# Side-chain swaps in a nanobody against an Alicyclobacillus LexA DNA-binding domain

The target is a LexA DNA binding domain-containing protein from Alicyclobacillus, possibly just one domain of it: MANTLMYEAVAAKLRELYDTHQRPIGPTEIGLALGFDYQQASSRTSPMLKRLVAEGSAKRTPNGKYVPVQESEVTS

The starting binder is a 124-residue nanobody: QVQLVESGGGLVQAGDSLRLACAASGITGELNSMGWFRQAPGKEREYIARILTKTGTAYYADSVKGRYTISRDNAKNTAYLQMNSLKPEDTANYYCAAKIITLIGGIYIRSTYWGQGTQVTVSS

Here is the predicted structure of the unmutated complex.
Amino acid sequence: MANTLMYEAVAAKLRELYDTHQRPIGPTEIGLALGFDYQQASSRTSPMLKRLVAEGSAKRTPNGKYVPVQESEVTS
Amino acid sequence: QVQLVESGGGLVQAGDSLRLACAASGITGELNSMGWFRQAPGKEREYIARILTKTGTAYYADSVKGRYTISRDNAKNTAYLQMNSLKPEDTANYYCAAKIITLIGGIYIRSTYWGQGTQVTVSS
């Protein structure tokens, strides 16, 4: 249950920060925005970001930051 | 252009098994996932199952858990739905869906494509 809520929170925050800053967003930045201490921010968010990438909801950049994958209306 | 072609539907009796296939072609991006939905007359389309292309992780709706298995062909863009212990309430038109990720103008976009459907009719 906590992992499901955390997954959704990380996904939503990535989209929010990306919309705001128009650049890839790192795990620490996401974690701080979710209210984690600096020491825990990356470790608490990185597993959820990895899962987002595996599910196709985010892409990881070469320098370890993330961009969201945007949903499109069905064209067929 | 992306095309999804379902096959394997038909008329069967309660307790029987069926295997549906969905072959995807014309893919120009990253095939992210494939899945199955169904729609019975007078009802809304119902999610059944999906499988992630990259990891092979499968997800199921509660209504079919334990009776249906989704799988994919390692070589190609084909997903299968094995349906066991079929019941009259499984009668529906079964639709394949695929999610494909493309990079357009520097933005990753995931789009959903649908097949035409294959009818499954389960008689008592």

Numbering runs sequentially along each chain, without an antibody scheme. The site on the target spans a helix carrying R51, A54 and E55, a turn at G56, strand residues K59 and V67, and the tail from V69 onward. At the start, the binder's CDR1 reaches K59 and the helix end, CDR2 meets E55, and CDR3 lies along the strands and tail. All structures and binding effects here are computed, and however believable, none has been measured.

## CDR2 at the helix, CDR3 at the tail

The first mutant, L52->M + S111->R, scores about level with the starting design. Binder M52 rests against target E55 as the leucine did, and binder R111 leans on target S72, which the serine only grazed. Methionine is a similar nonpolar filler, and the extra contact from arginine brings no evident gain. Neither swap is kept.

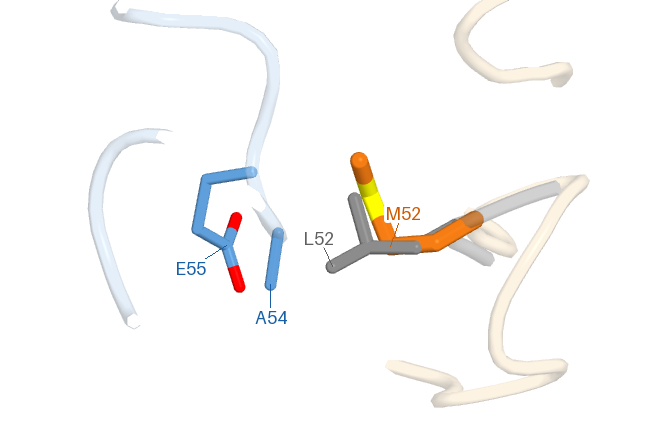
L52->M beside target A54 and E55, with the old side chain gray, the new one orange and target residues blue. Dashes in these pictures mark polar contacts in a single prediction; the text follows the consensus of the predictions, so the two can differ.

Y59->H + R110->Y scores far below the starting design. Binder Y59 donates a hydrogen bond to target E55. Binder R110 hydrogen-bonds to S57 and the backbone of E55 and G56, forms a salt bridge with E71, and pairs its main chain with Q70 and S72. The mutant cannot be placed reliably on the target. Histidine is shorter than tyrosine and tyrosine lacks arginine's charge, so either swap could be responsible, and both are dropped.

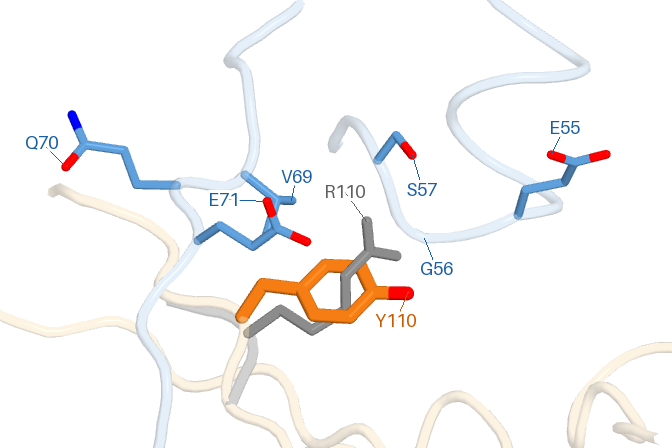
R110->Y with target E55, G56, S57, V69, Q70 and E71.

With Y59->R alone, predicted affinity falls sharply. Arginine might seem a natural partner for target E55, yet the tyrosine's hydrogen bond gives way to a complex with no dependable arrangement. The position probably needs a rigid ring presenting a hydroxyl more than it needs an opposite charge. Y59 stays.

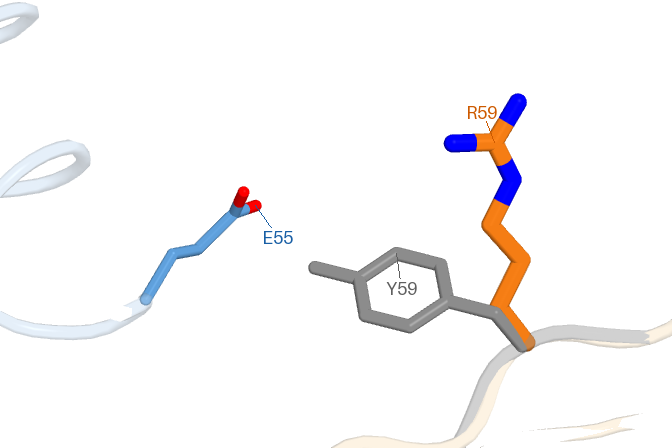
Y59->R near target E55, with the mutant laid onto the earlier design's pose.

T55->D + I104->V is predicted to bind more tightly and becomes the best design so far. In CDR2, binder T55 only brushed target A54, whereas D55 forms a salt bridge with target R51. Position 104 in CDR3 makes no lasting contact with either side chain.

Nearby, binder L52 settles against target A54 and binder K54 against V53. The hydrogen bonds from binder N32 to the E55 backbone and from R110 to S57 are lost, and I107 loosens from target Q70. The new charge pair is the likeliest source of the gain, but the swaps are not tested apart, and both carry forward.

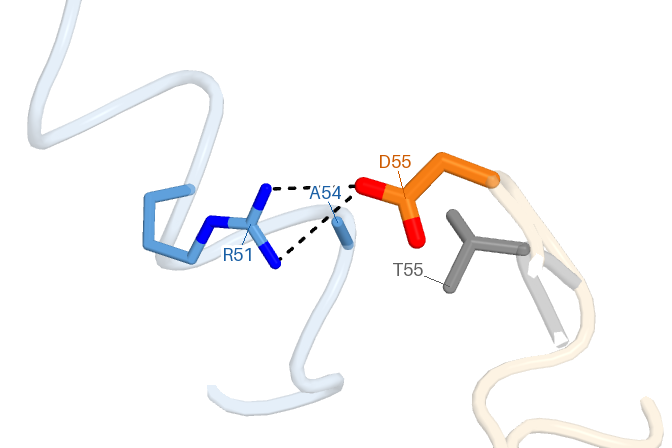
T55->D with target R51 and A54.

## Around target K59 and Q70

E30->D leaves predicted affinity essentially unchanged. This CDR1 residue keeps its salt bridge with target K59 although aspartate is one carbon shorter, which suggests some slack in the reach required. The design retains E30.

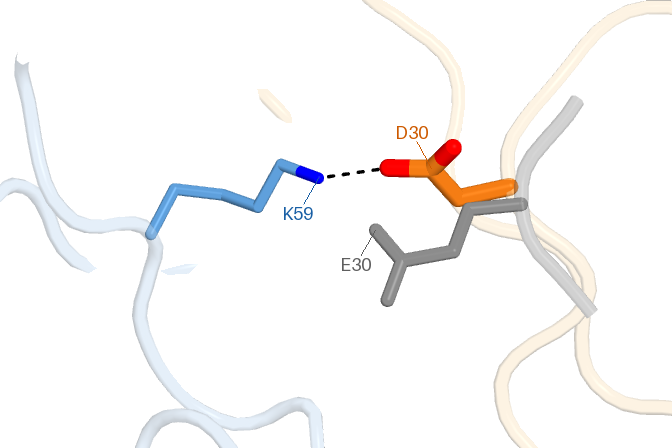
E30->D beside target K59.

I107->K scores on a par with the best design so far. The CDR3 isoleucine now only skims target Q70, and lysine skims Q22 and Q70. A residue at the rim can plausibly leave its charge in water, at little cost or benefit. The swap is not adopted.

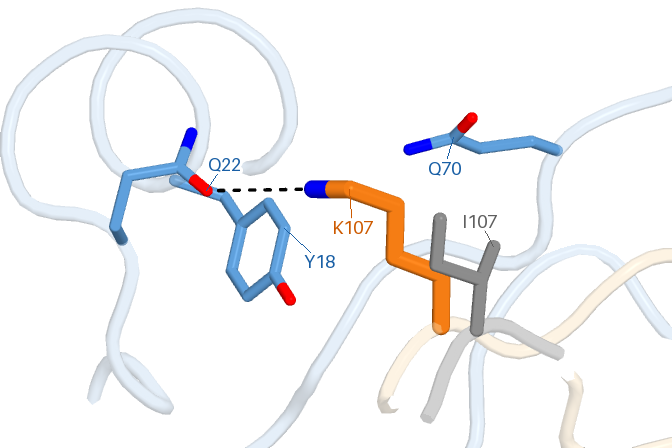
I107->K with target Y18, Q22 and Q70.

E30->W underperforms badly in silico. The salt bridge to target K59 is no longer possible, and no trustworthy binding mode emerges. Since aspartate is tolerated here, the likely cause is the missing negative charge, the bulk of the indole, or both. E30 remains.

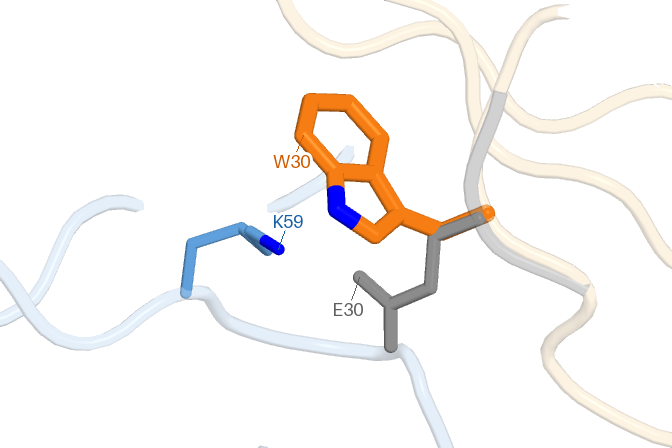
E30->W near target K59, with the mutant superimposed on the earlier design's pose.

## The helix end and the CDR3 contact strip

Under K54->I + R110->Q, the modelled interface deteriorates greatly. Binder K54 lay against target V53 and A54, while I54 has only a faint contact with R60. Binder Q110 keeps the main-chain pairing with Q70 and S72 and touches V69. However, it trades the E71 salt bridge for a hydrogen bond and loses the bonds to the E55 and G56 backbone.

The whole binder shifts. Its R50 loses a salt bridge with target E55, and its L52 leaves A54 and E55. New contacts from binder R50 and Y59 to A54, and from I101 to K59, do not compensate. Shorter, neutral glutamine may be unable to tie the helix end to the tail, though I54 could share the blame. Both swaps are discarded.

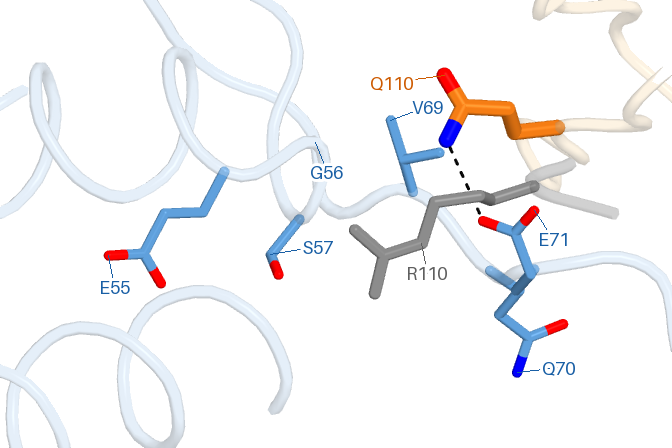
R110->Q with target E55, G56, S57, V69, Q70 and E71.

Y108->K is predicted to bind much more weakly. The binder's tyrosine covers target K59, V67 and V69 while its backbone bonds to Q70, and with lysine the complex has no well-defined geometry. A broad ring suits two valines and the hydrocarbon stem of K59. Lysine offers less surface and would bring a positive charge close to another, which may explain the loss. Y108 is retained.

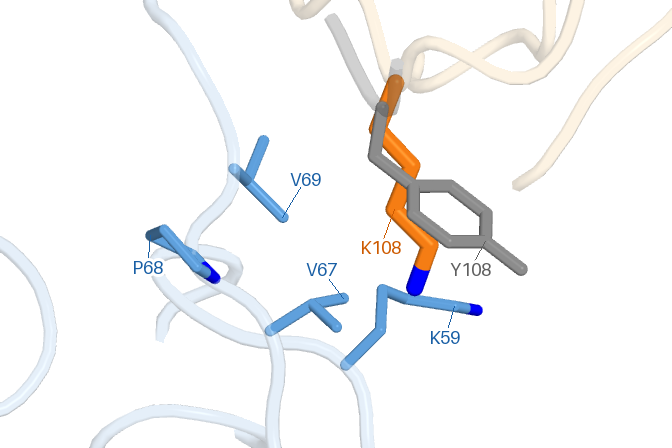
Y108->K with target K59, V67, P68 and V69, with the mutant overlaid on the earlier design's pose.

Y113->S makes little difference to the predicted affinity. Binder Y113 rests on target S76, the last residue of the chain shown, and serine makes no persistent contact. A chain end is often mobile, so covering it may be worth little. The swap is set aside.

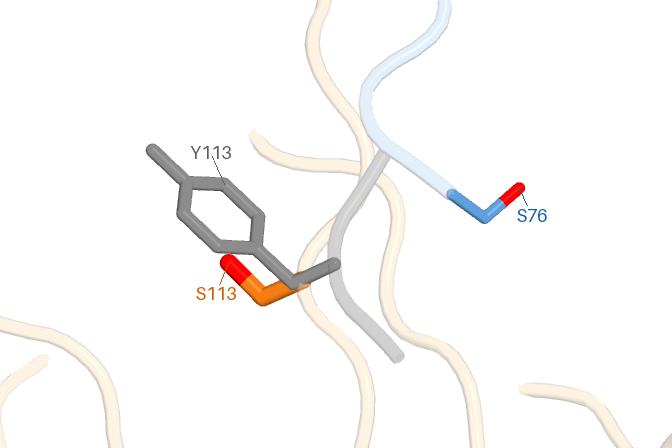
Y113->S near target S76.

K54->D outperforms the best design so far in silico and takes its place. Binder D54 still touches target A54 but gives up the lysine's contact with V53, and binder L52 also slips off A54. These reduced contacts do not explain the gain. One possibility is electrostatic, since the target's helix carries K50 and R51 and may prefer an acidic neighbour, but D54 shows no salt bridge.

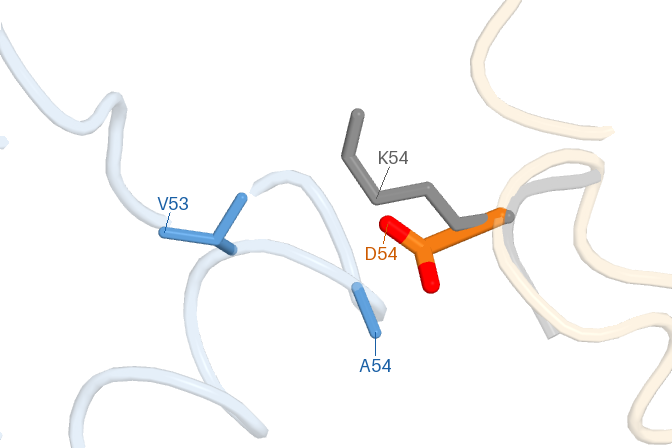
K54->D with target V53 and A54.

I107->K, now in the D54 background, again scores about the same as the best design so far. Isoleucine has a glancing contact with target Q70, and lysine has equally light ones with Y18, Q22 and Q70. Binder I109 gains contact with Q70, to no clear effect. The repeat supports reading 107 as a tolerant edge position, and I107 stays.

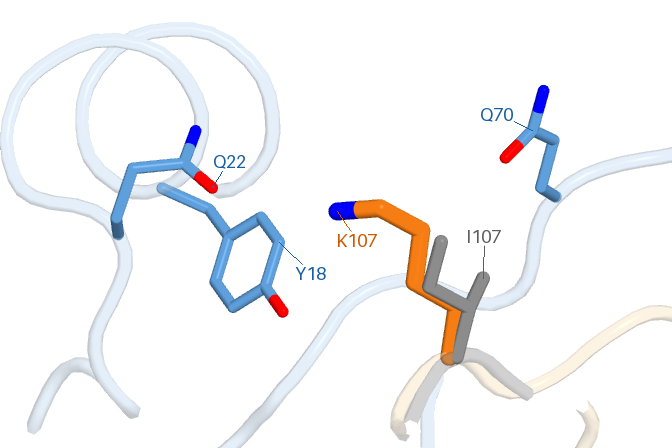
I107->K in the D54 background, with target Y18, Q22 and Q70.

## Around target E55 and S72

L52->R scores far below the best design so far. Binder L52 sits against target E55, and with arginine the model finds no convincing way to dock the nanobody. Methionine appeared acceptable here in the first mutant, so the position seems to want an uncharged, nonpolar side chain. Arginine may crowd binder R50, which already pairs with E55, or be repelled by target R51. The leucine is kept.

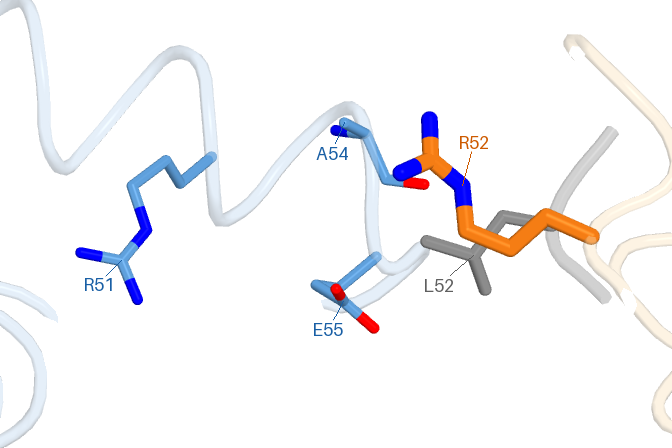
L52->R with target R51, A54 and E55.

Predicted affinity falls with I109->Q, though less steeply. Binder I109 fits against target S72, whereas glutamine only grazes V69, Q70 and S72. A branched hydrophobic residue may pack better here and help keep CDR3 extended between Y108 and R110, which both pair with the target's backbone. The swap is rejected.

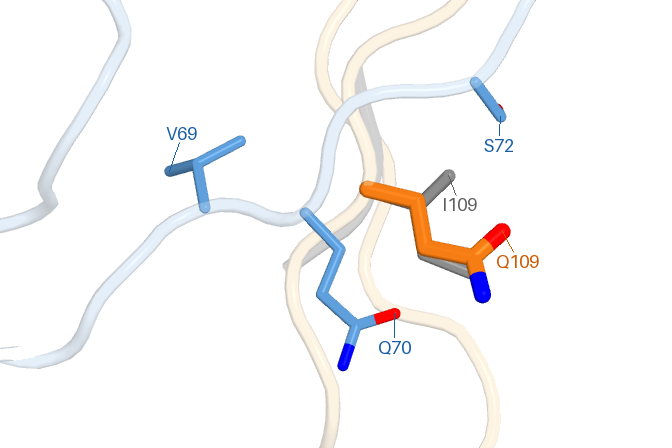
I109->Q with target V69, Q70 and S72.

R110->H is predicted to bind far more weakly. Binder R110 links the backbone of target E55 and G56 to the side chain of E71, and with histidine the binder's placement becomes uncertain. This single swap shows that losing the arginine is enough for a large predicted drop, consistent with the double mutants containing Y110 and Q110. None of these replacements combines its reach, positive charge and hydrogen-bond donors. R110 stays.

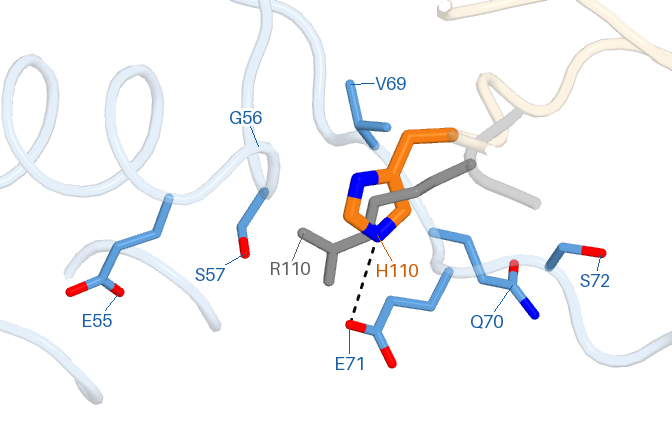
R110->H with target E55, G56, S57, V69, Q70, E71 and S72.

With S33->E, the modelled interface improves, and the swap is kept. Binder S33 in CDR1 has no regular contact with the target, while E33 brings a negative charge near target E55, which would ordinarily be unfavorable. Binder L52 regains its contact with A54, so an indirect adjustment is possible, but the contacts give no clear explanation.

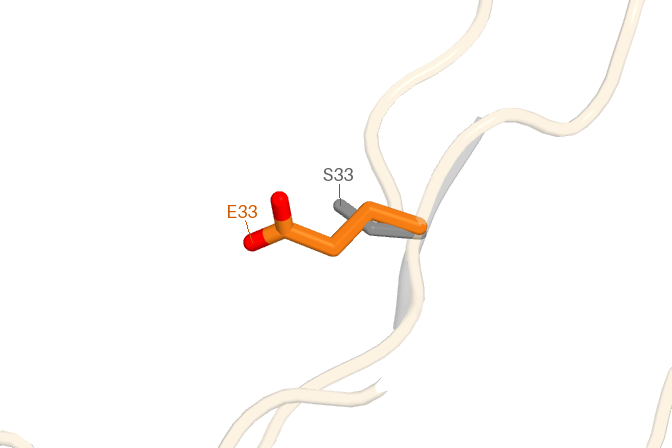
S33->E, with no target residue close enough to be drawn.

## The whole interface

The best design overall carries S33->E + K54->D + T55->D + I104->V. It scores far above the starting design, and its interface is predicted with confidence: QVQLVESGGGLVQAGDSLRLACAASGITGELNEMGWFRQAPGKEREYIARILTDDGTAYYADSVKGRYTISRDNAKNTAYLQMNSLKPEDTANYYCAAKIITLVGGIYIRSTYWGQGTQVTVSS

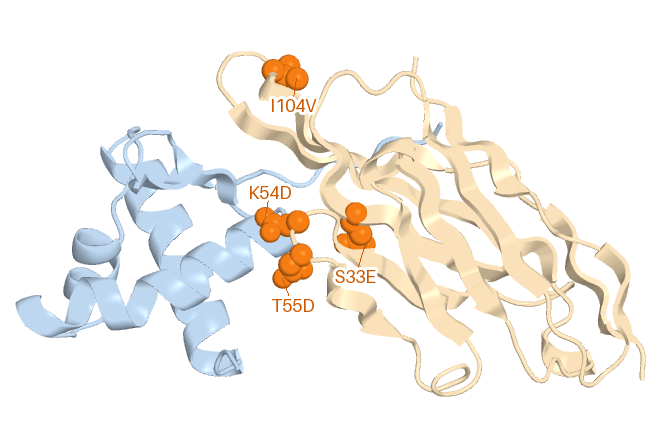
The final complex, with the target pale blue, the binder pale orange and the side chains that differ from the start as orange spheres.

The predictions favor a CDR3 that pairs its backbone with target Q70 and S72. It needs an aromatic ring at binder 108 over K59, V67 and V69, a hydrophobic residue at 109, and arginine at 110 to span the E55 backbone and E71. Binder I101 also covers G56 and V69, though it is never varied. In CDR1, position 30 needs an acid for target K59, and either length serves.

At the helix, the predictions favor surrounding target E55 with binder Y59, R50 and a nonpolar residue at 52. Acids at binder 33 and 54 help for reasons that remain unclear. D55 arrives with V104 in an improved mutant, but its salt bridge to R51 is absent from the final model, where Y59 hydrogen-bonds to R51. Binder positions 107 and 113, and probably 111, have room to vary.

The swaps to avoid, by these predictions, are arginine at 52 or 59 despite the nearby target glutamate, tryptophan at 30, lysine at 108, glutamine at 109, and giving up the arginine at 110.